Client: The target is a DUF177 domain-containing protein, with this sequence: MDTLKILIEELKQAGTLKDTIASWVCPGVEDIVRRQKLSVSWTAALIDDEVLVTGEIAGDITLECGRCVEEYSSPVLIKFQQAYPATVPEIDLQDELRQLLILHVPLKPLCKTECAGICQVCGKNRNLAPCRCPTGFPDQRWEKLKLKK

The starting design is a 65-residue minibinder: GKLIIYIFRINKDEYKVILELENDGPAYVRLRSAEYEVREEELDQFLENVKRRFKGYEIEIFRYQ

A model of the two together, with the target as the first chain:
Amino acid sequence: MDTLKILIEELKQAGTLKDTIASWVCPGVEDIVRRQKLSVSWTAALIDDEVLVTGEIAGDITLECGRCVEEYSSPVLIKFQQAYPATVPEIDLQDELRQLLILHVPLKPLCKTECAGICQVCGKNRNLAPCRCPTGFPDQRWEKLKLKK
Amino acid sequence: GKLIIYIFRINKDEYKVILELENDGPAYVRLRSAEYEVREEELDQFLENVKRRFKGYEIEIFRYQ
Repeated sequence: MDTLKILIEELKQAGTLKDTIASWVCPGVEDIVRRQKLSVSWTAALIDDEVLVTGEIAGDITLECGRCVEEYSSPVLIKFQQAYPATVPEIDLQDELRQLLILHVPLKPLCKTECAGICQVCGKNRNLAPCRCPTGFPDQRWEKLKLKK
Repeated sequence: GKLIIYIFRINKDEYKVILELENDGPAYVRLRSAEYEVREEELDQFLENVKRRFKGYEIEIFRYQ
């Protein structure tokens, strides 16, 4: 049984419905989320001709740092509130919750604000071990060419 | 899907950017957003990153002073 589907006929008879999914796996996010440990809770209430669904996505996701490429855990708490016409036979929250998670993931994940990143020369994580590789400082001959141009 | 991007200038150097998902399913109310503070010199790259994340979405941008 899919607990992210809300049958409107059941809601009409009960007035309110709610559920908690202790282990929810969001589909289609493998390219931005390495691992996920998420739960979802929701409550649906019928008010006149509308269904109000409120709830939250909670837990942790594993992301890859955009600078040093190390994996790190990022907490998730996404609260949501959606309204639907009561004329539909069912409400499927799956795709909407997927979109909420996609919106939540940082556009450039960073394991920490001051991440030093990866050395371009040796490939080492500078947060763990500093290196003395050349960093590509401007060549003085390039500076002279800029001035003449 | 549809993504709406609101851009508000905070001061001479920074913008507040709000991303809002619009659902074209049965839901009527948009209640999903994310907020960012973005420096002016980084705004263009930020918007390109948003477009890459939401490839395939219809995107509408509103800029405010």

How does it sit?

Consultant: All the structures and outcomes here are computed, not measured. The binder's Pro26, Ala27 and Tyr28 loop lies along target Ala83 to Val88. Binder Leu21, Arg32 and Phe54 meet a target helix spanning Glu96 to Leu103, while binder Tyr36, Phe46 and Arg53 gather around Leu107 in the following target loop.

Client: Tell me if alanine in place of binder Leu21, with proline in place of Tyr36, compromises binding.

Consultant: Yes, predicted binding is compromised, and the pose becomes uncertain. Leu21 rests on target Gln99 and Leu103, and Tyr36 on target Leu107. Alanine offers less hydrophobic surface and proline can disrupt a strand, so either swap could be responsible.

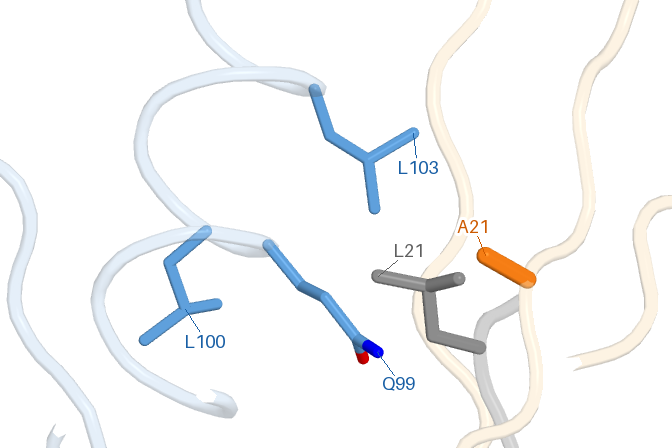
Alanine in place of Leu21 near target Gln99 and Leu103, with the old side chain gray, the new orange and target residues blue. Only one of the repeated predictions is pictured each time, with dashes for its possible hydrogen bonds; only those that persist from model to model count as bonds in the text.

Client: What happens to binding with serine in place of Ala27?

Consultant: It likely stays put. Serine keeps the loop's contact with target Tyr84 and adds a hydrogen bond to the target's Ala83 backbone, perhaps merely replacing one with water. Alanine stays.

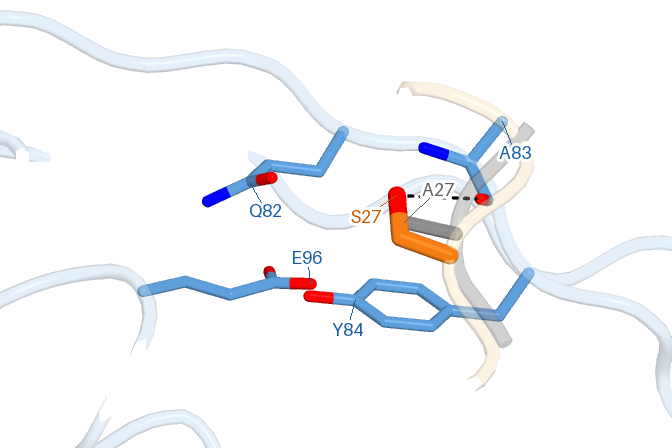
Serine in place of Ala27, with target Ala83 and Tyr84.

Client: Is binding worse or better with alanine in place of Asn23 and phenylalanine in place of Tyr36?

Consultant: Worse, by prediction, with no reliable placement. Loop residue Asn23 has no steady target contact to lose, and phenylalanine retains the ring that meets target Leu107, so the contacts don't explain this.

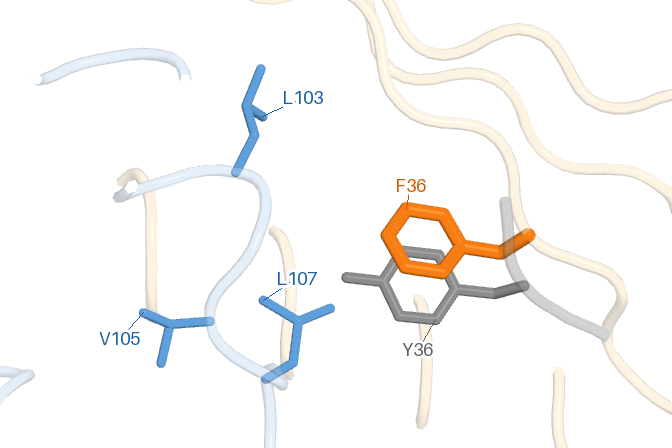
Phenylalanine in place of Tyr36, with target Leu103, Val105 and Leu107.

Client: Would tryptophans in place of Ser33 and Ala34 make it bind any differently from the running best?

Consultant: Yes, more weakly in the model, and without a clear pose. Both small strand residues only graze target Leu103, and two bulky rings may not fit there.

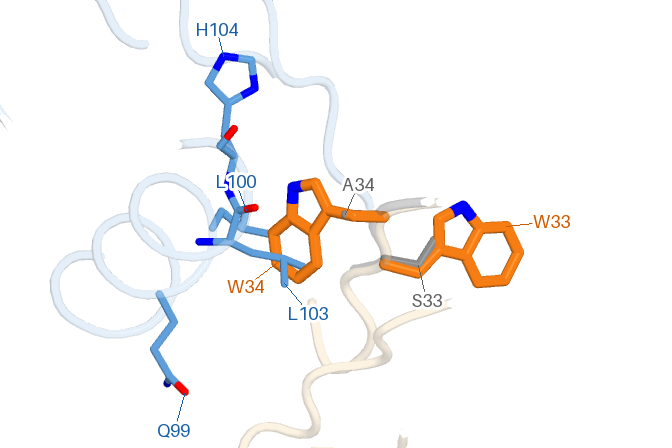
Tryptophans in place of Ser33 and Ala34, overlaid on the earlier pose, with target Leu100 and Leu103.

Client: Is leucine in place of Ala27 predicted to improve on the running best?

Consultant: No, they are roughly equal. Position 27 trades target Tyr84 for Pro85, which binder Tyr28 stops touching. Packing seems redistributed rather than added, and the swap isn't kept.

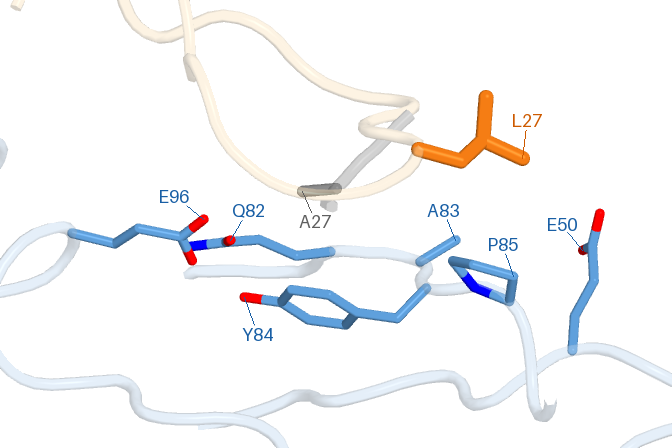
Leucine in place of Ala27, with target Tyr84 and Pro85.

Client: Does phenylalanine in place of Tyr36, with valine in place of Arg53, weaken or strengthen binding?

Consultant: Neither; predicted binding is steady, but the pose differs. From the binder's helix, Arg53 lies against target Ile32, Ile102, Val105 and Leu107 and hydrogen-bonds to the backbones of Ile102, Val105 and Pro106. Valine instead meets target Arg141, Lys144 and Leu145, while position 36 leaves target Leu107 for Leu145 and Lys146. This trial therefore says little about valine at the original site, and neither swap is kept.

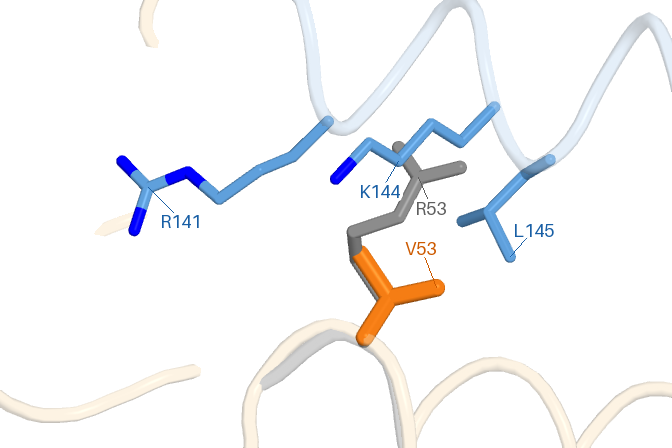
Valine in place of Arg53, with the old binder overlaid on the new pose beside target Arg141, Lys144 and Leu145.

Client: Tell me if tryptophan in place of Tyr28, with valine in place of Tyr36, compromises binding.

Consultant: Yes, modelled binding suffers, and no dependable pose emerges. Tyr28 pairs its backbone with target Ala83 and leans on Pro85. A larger ring might disturb that, or valine might fit the binder's strand less snugly than tyrosine.

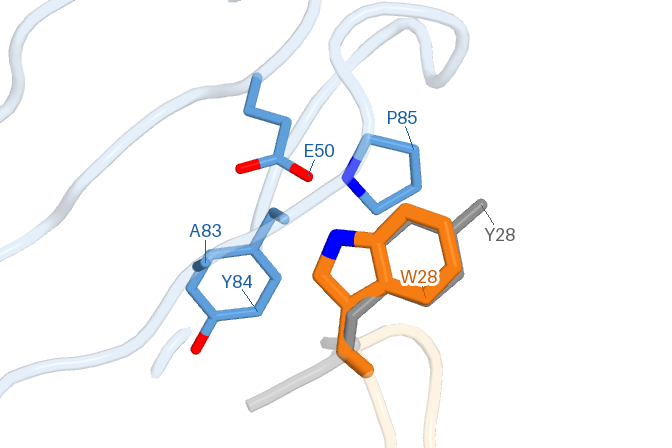
Tryptophan in place of Tyr28, with target Ala83 and Pro85.

Client: What happens with tryptophan in place of Asn23 and proline in place of Tyr36?

Consultant: Predicted binding goes down, and the placement is unclear. Of the original pair, only Tyr36 steadily touches the target, at Leu107. Proline, lacking a backbone amide hydrogen, may again upset the strand, though its effect isn't isolated.

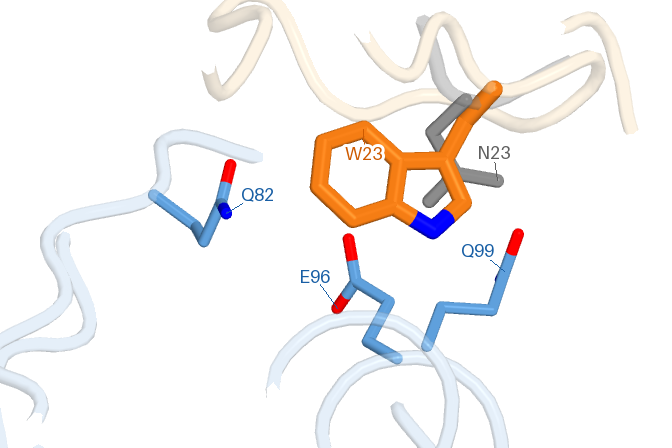
Tryptophan in place of Asn23, with target Gln82, Glu96 and Gln99.

Client: Is binding worse or better with serines in place of Leu31 and Arg53?

Consultant: Worse, as computed, with the pose unresolved. Strand residue Leu31 only brushes target Gln82, whereas Arg53 grips the target from Ile102 to Leu107. Serine probably cannot reach that backbone, though losing the leucine may also matter.

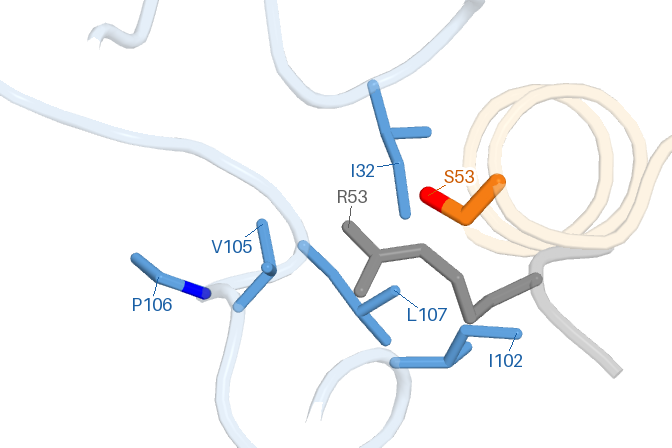
Serine in place of Arg53, with target Ile32, Ile102, Val105, Pro106 and Leu107.

Client: Would methionine in place of Phe54 make it bind any differently?

Consultant: Yes, it is expected to bind more weakly, with no trustworthy pose. Phe54 reaches from a loop to cover target Ile102 and Leu103. Methionine is hydrophobic too, so this lone swap suggests the flat, rigid ring matters.

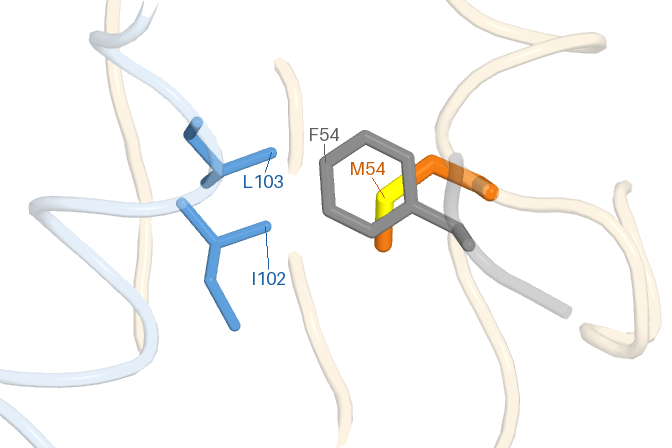
Methionine in place of Phe54, with target Ile102 and Leu103.

Client: Is leucine in place of Pro26, with arginine in place of Tyr28, a predicted improvement?

Consultant: No, it is about level, so neither is kept. Leucine retains target Tyr84 but loses Val88. Arginine gives up target Pro85, forms a salt bridge with Glu50 and preserves the backbone bond to Ala83. Gains and losses may cancel.

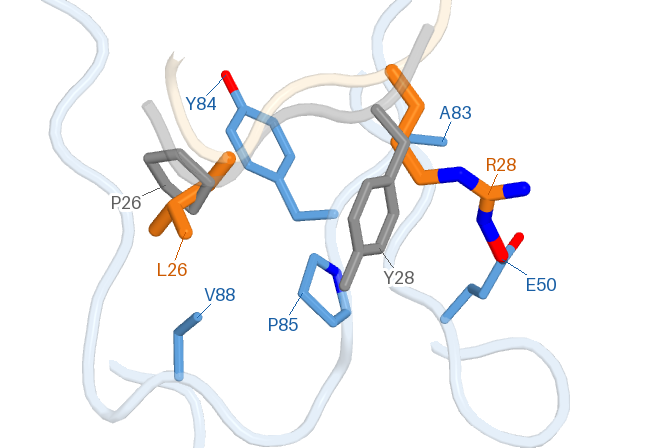
Leucine in place of Pro26 and arginine in place of Tyr28, with target Glu50, Ala83 and Tyr84.

Client: Does lysine in place of Leu19, with glutamate in place of Arg32, weaken or strengthen binding?

Consultant: It weakens predicted binding and leaves the pose in doubt. On the binder's strands, Leu19 skims target Leu103, while Arg32 lies on target Leu100 and forms a salt bridge with Glu96. Glutamate could repel that acid, and lysine puts charge near a hydrophobic patch.

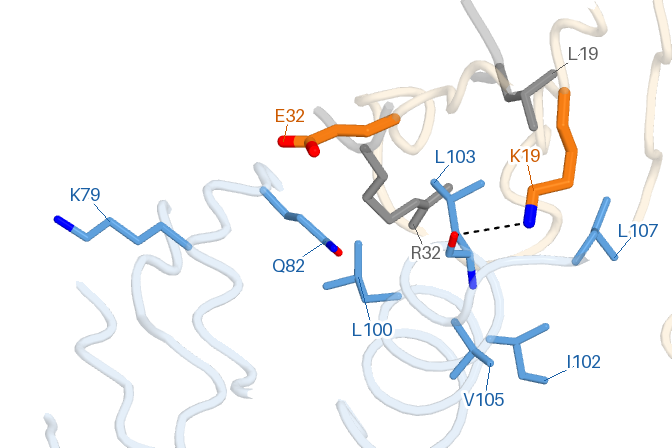
Lysine in place of Leu19 and glutamate in place of Arg32, with target Lys79, Leu100 and Leu103.

Client: Tell me if glycine in place of Val29, with tyrosine in place of Arg30, compromises binding.

Consultant: It doesn't; it strengthens predicted binding, and this becomes the running best. Glycine loses valine's faint contact with target Gln82 and Ala83, while tyrosine just reaches Gln82, where arginine has no steady partner. Elsewhere, binder Pro26 moves from target Tyr84 to Pro85, and binder Tyr57 settles against target Gln99. The benefit may come indirectly from a reshaped loop, but neither swap can be credited alone.

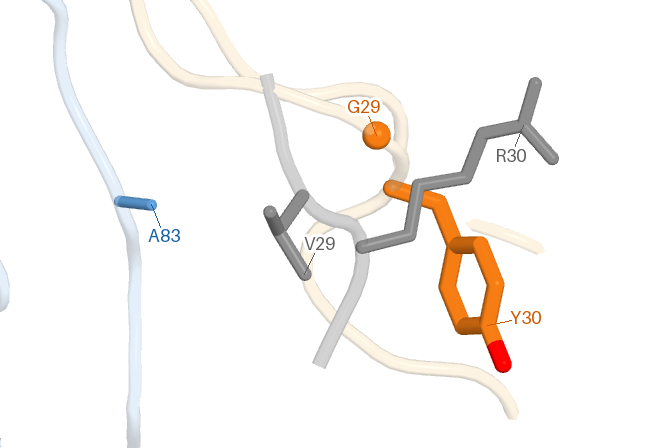
Glycine in place of Val29 and tyrosine in place of Arg30, with target Ala83.

Client: What happens with serine in place of Glu22 and isoleucine in place of Phe54?

Consultant: Predicted binding falls far below the new running best, with no convincing pose. Loop residue Glu22 has no lasting target contact. Removing the ring from target Ile102 and Leu103 is the likelier cause, given the methionine trial, though serine may contribute.

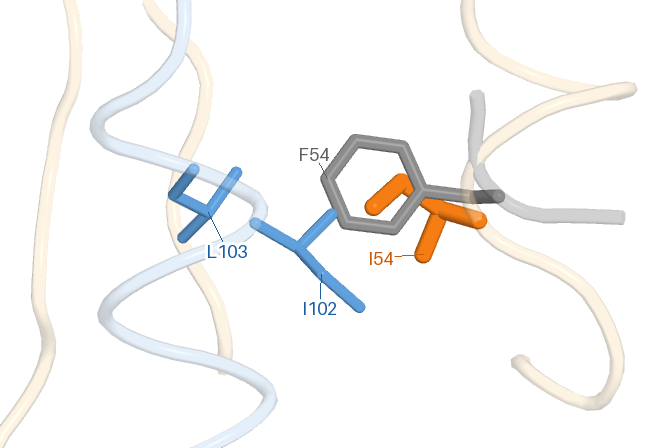
Isoleucine in place of Phe54, with target Ile102 and Leu103.

Client: Is binding worse or better with leucine in place of Asn49?

Consultant: Far better, by prediction, and the swap joins the running best. Either residue at this helix position only grazes target Leu107, and binder Tyr36 loses its packing there, so the contacts don't explain the gain. Leucine favors helices more than asparagine does and may steady the one carrying Arg53.

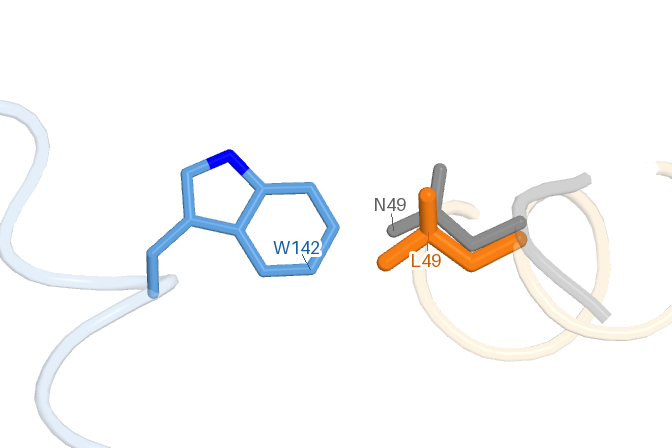
Leucine in place of Asn49, with target Trp142.

Client: Would lysine in place of Ala27 and glutamate in place of Gly56 make it bind any differently?

Consultant: Yes, more weakly in the model, so both are dropped. Lysine keeps target Tyr84 and adds a salt bridge to Glu96, while glutamate, in another loop, brushes target Arg98. The pose shifts: binder Tyr30 gains packing and a backbone bond with target Gln81, binder Leu31 meets target Lys79, and binder Asp24 escapes the like charge of target Asp95. However, binder Pro26 loses target Val88, and binder Tyr28 loses target Glu50. Those losses, or giving up glycine's flexibility, may outweigh the gains.

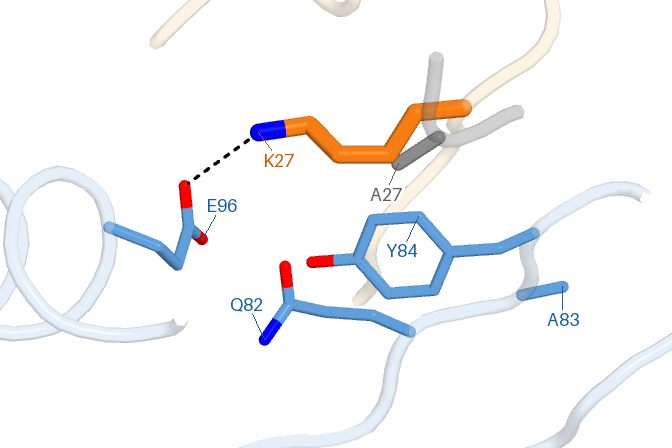
Lysine in place of Ala27, with target Tyr84 and Glu96.

Client: Which design is best overall?

Consultant: The one carrying Gly29, Tyr30 and Leu49, which has a confidently modelled interface and is predicted to bind far better than the start: GKLIIYIFRINKDEYKVILELENDGPAYGYLRSAEYEVREEELDQFLELVKRRFKGYEIEIFRYQ

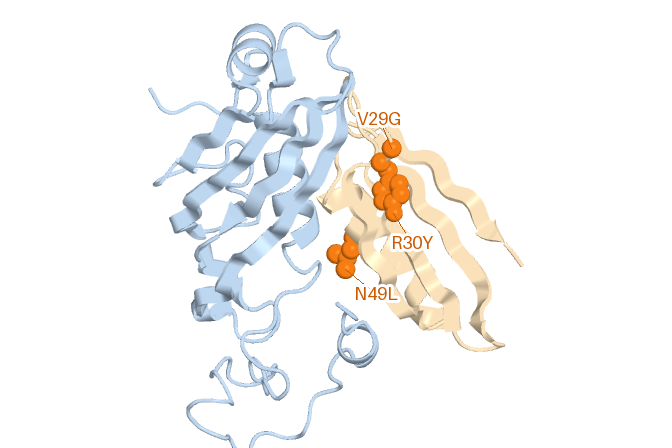
The final complex, with the target pale blue, the binder pale orange and side chains that differ from the start as orange spheres.

Client: What does this target want from a binder?

Consultant: The predictions favor hydrophobic cover around target Leu103, from binder Leu19, Leu21, Ala34 and especially the ring of Phe54. Beside that patch, binder Arg53 supplies a long side chain that hydrogen-bonds to the target backbone and joins binder Phe46 against target Leu107. Binder Leu31 and Arg32 cover target Leu100, and binder Tyr57 bonds to target Gln99. At the target's strand, binder position 28 pairs its backbone with Ala83, and positions 26 to 28 tolerate some variety.

The predictions also favor binder Gly29 with Tyr30, and leucine at 49, despite their sparse contacts. They disfavor methionine at 54 and, on the less certain evidence of paired swaps, isoleucine there, proline at 36, bulky rings at 33 and 34, serines at 31 and 53, and lysine at 19 with glutamate at 32.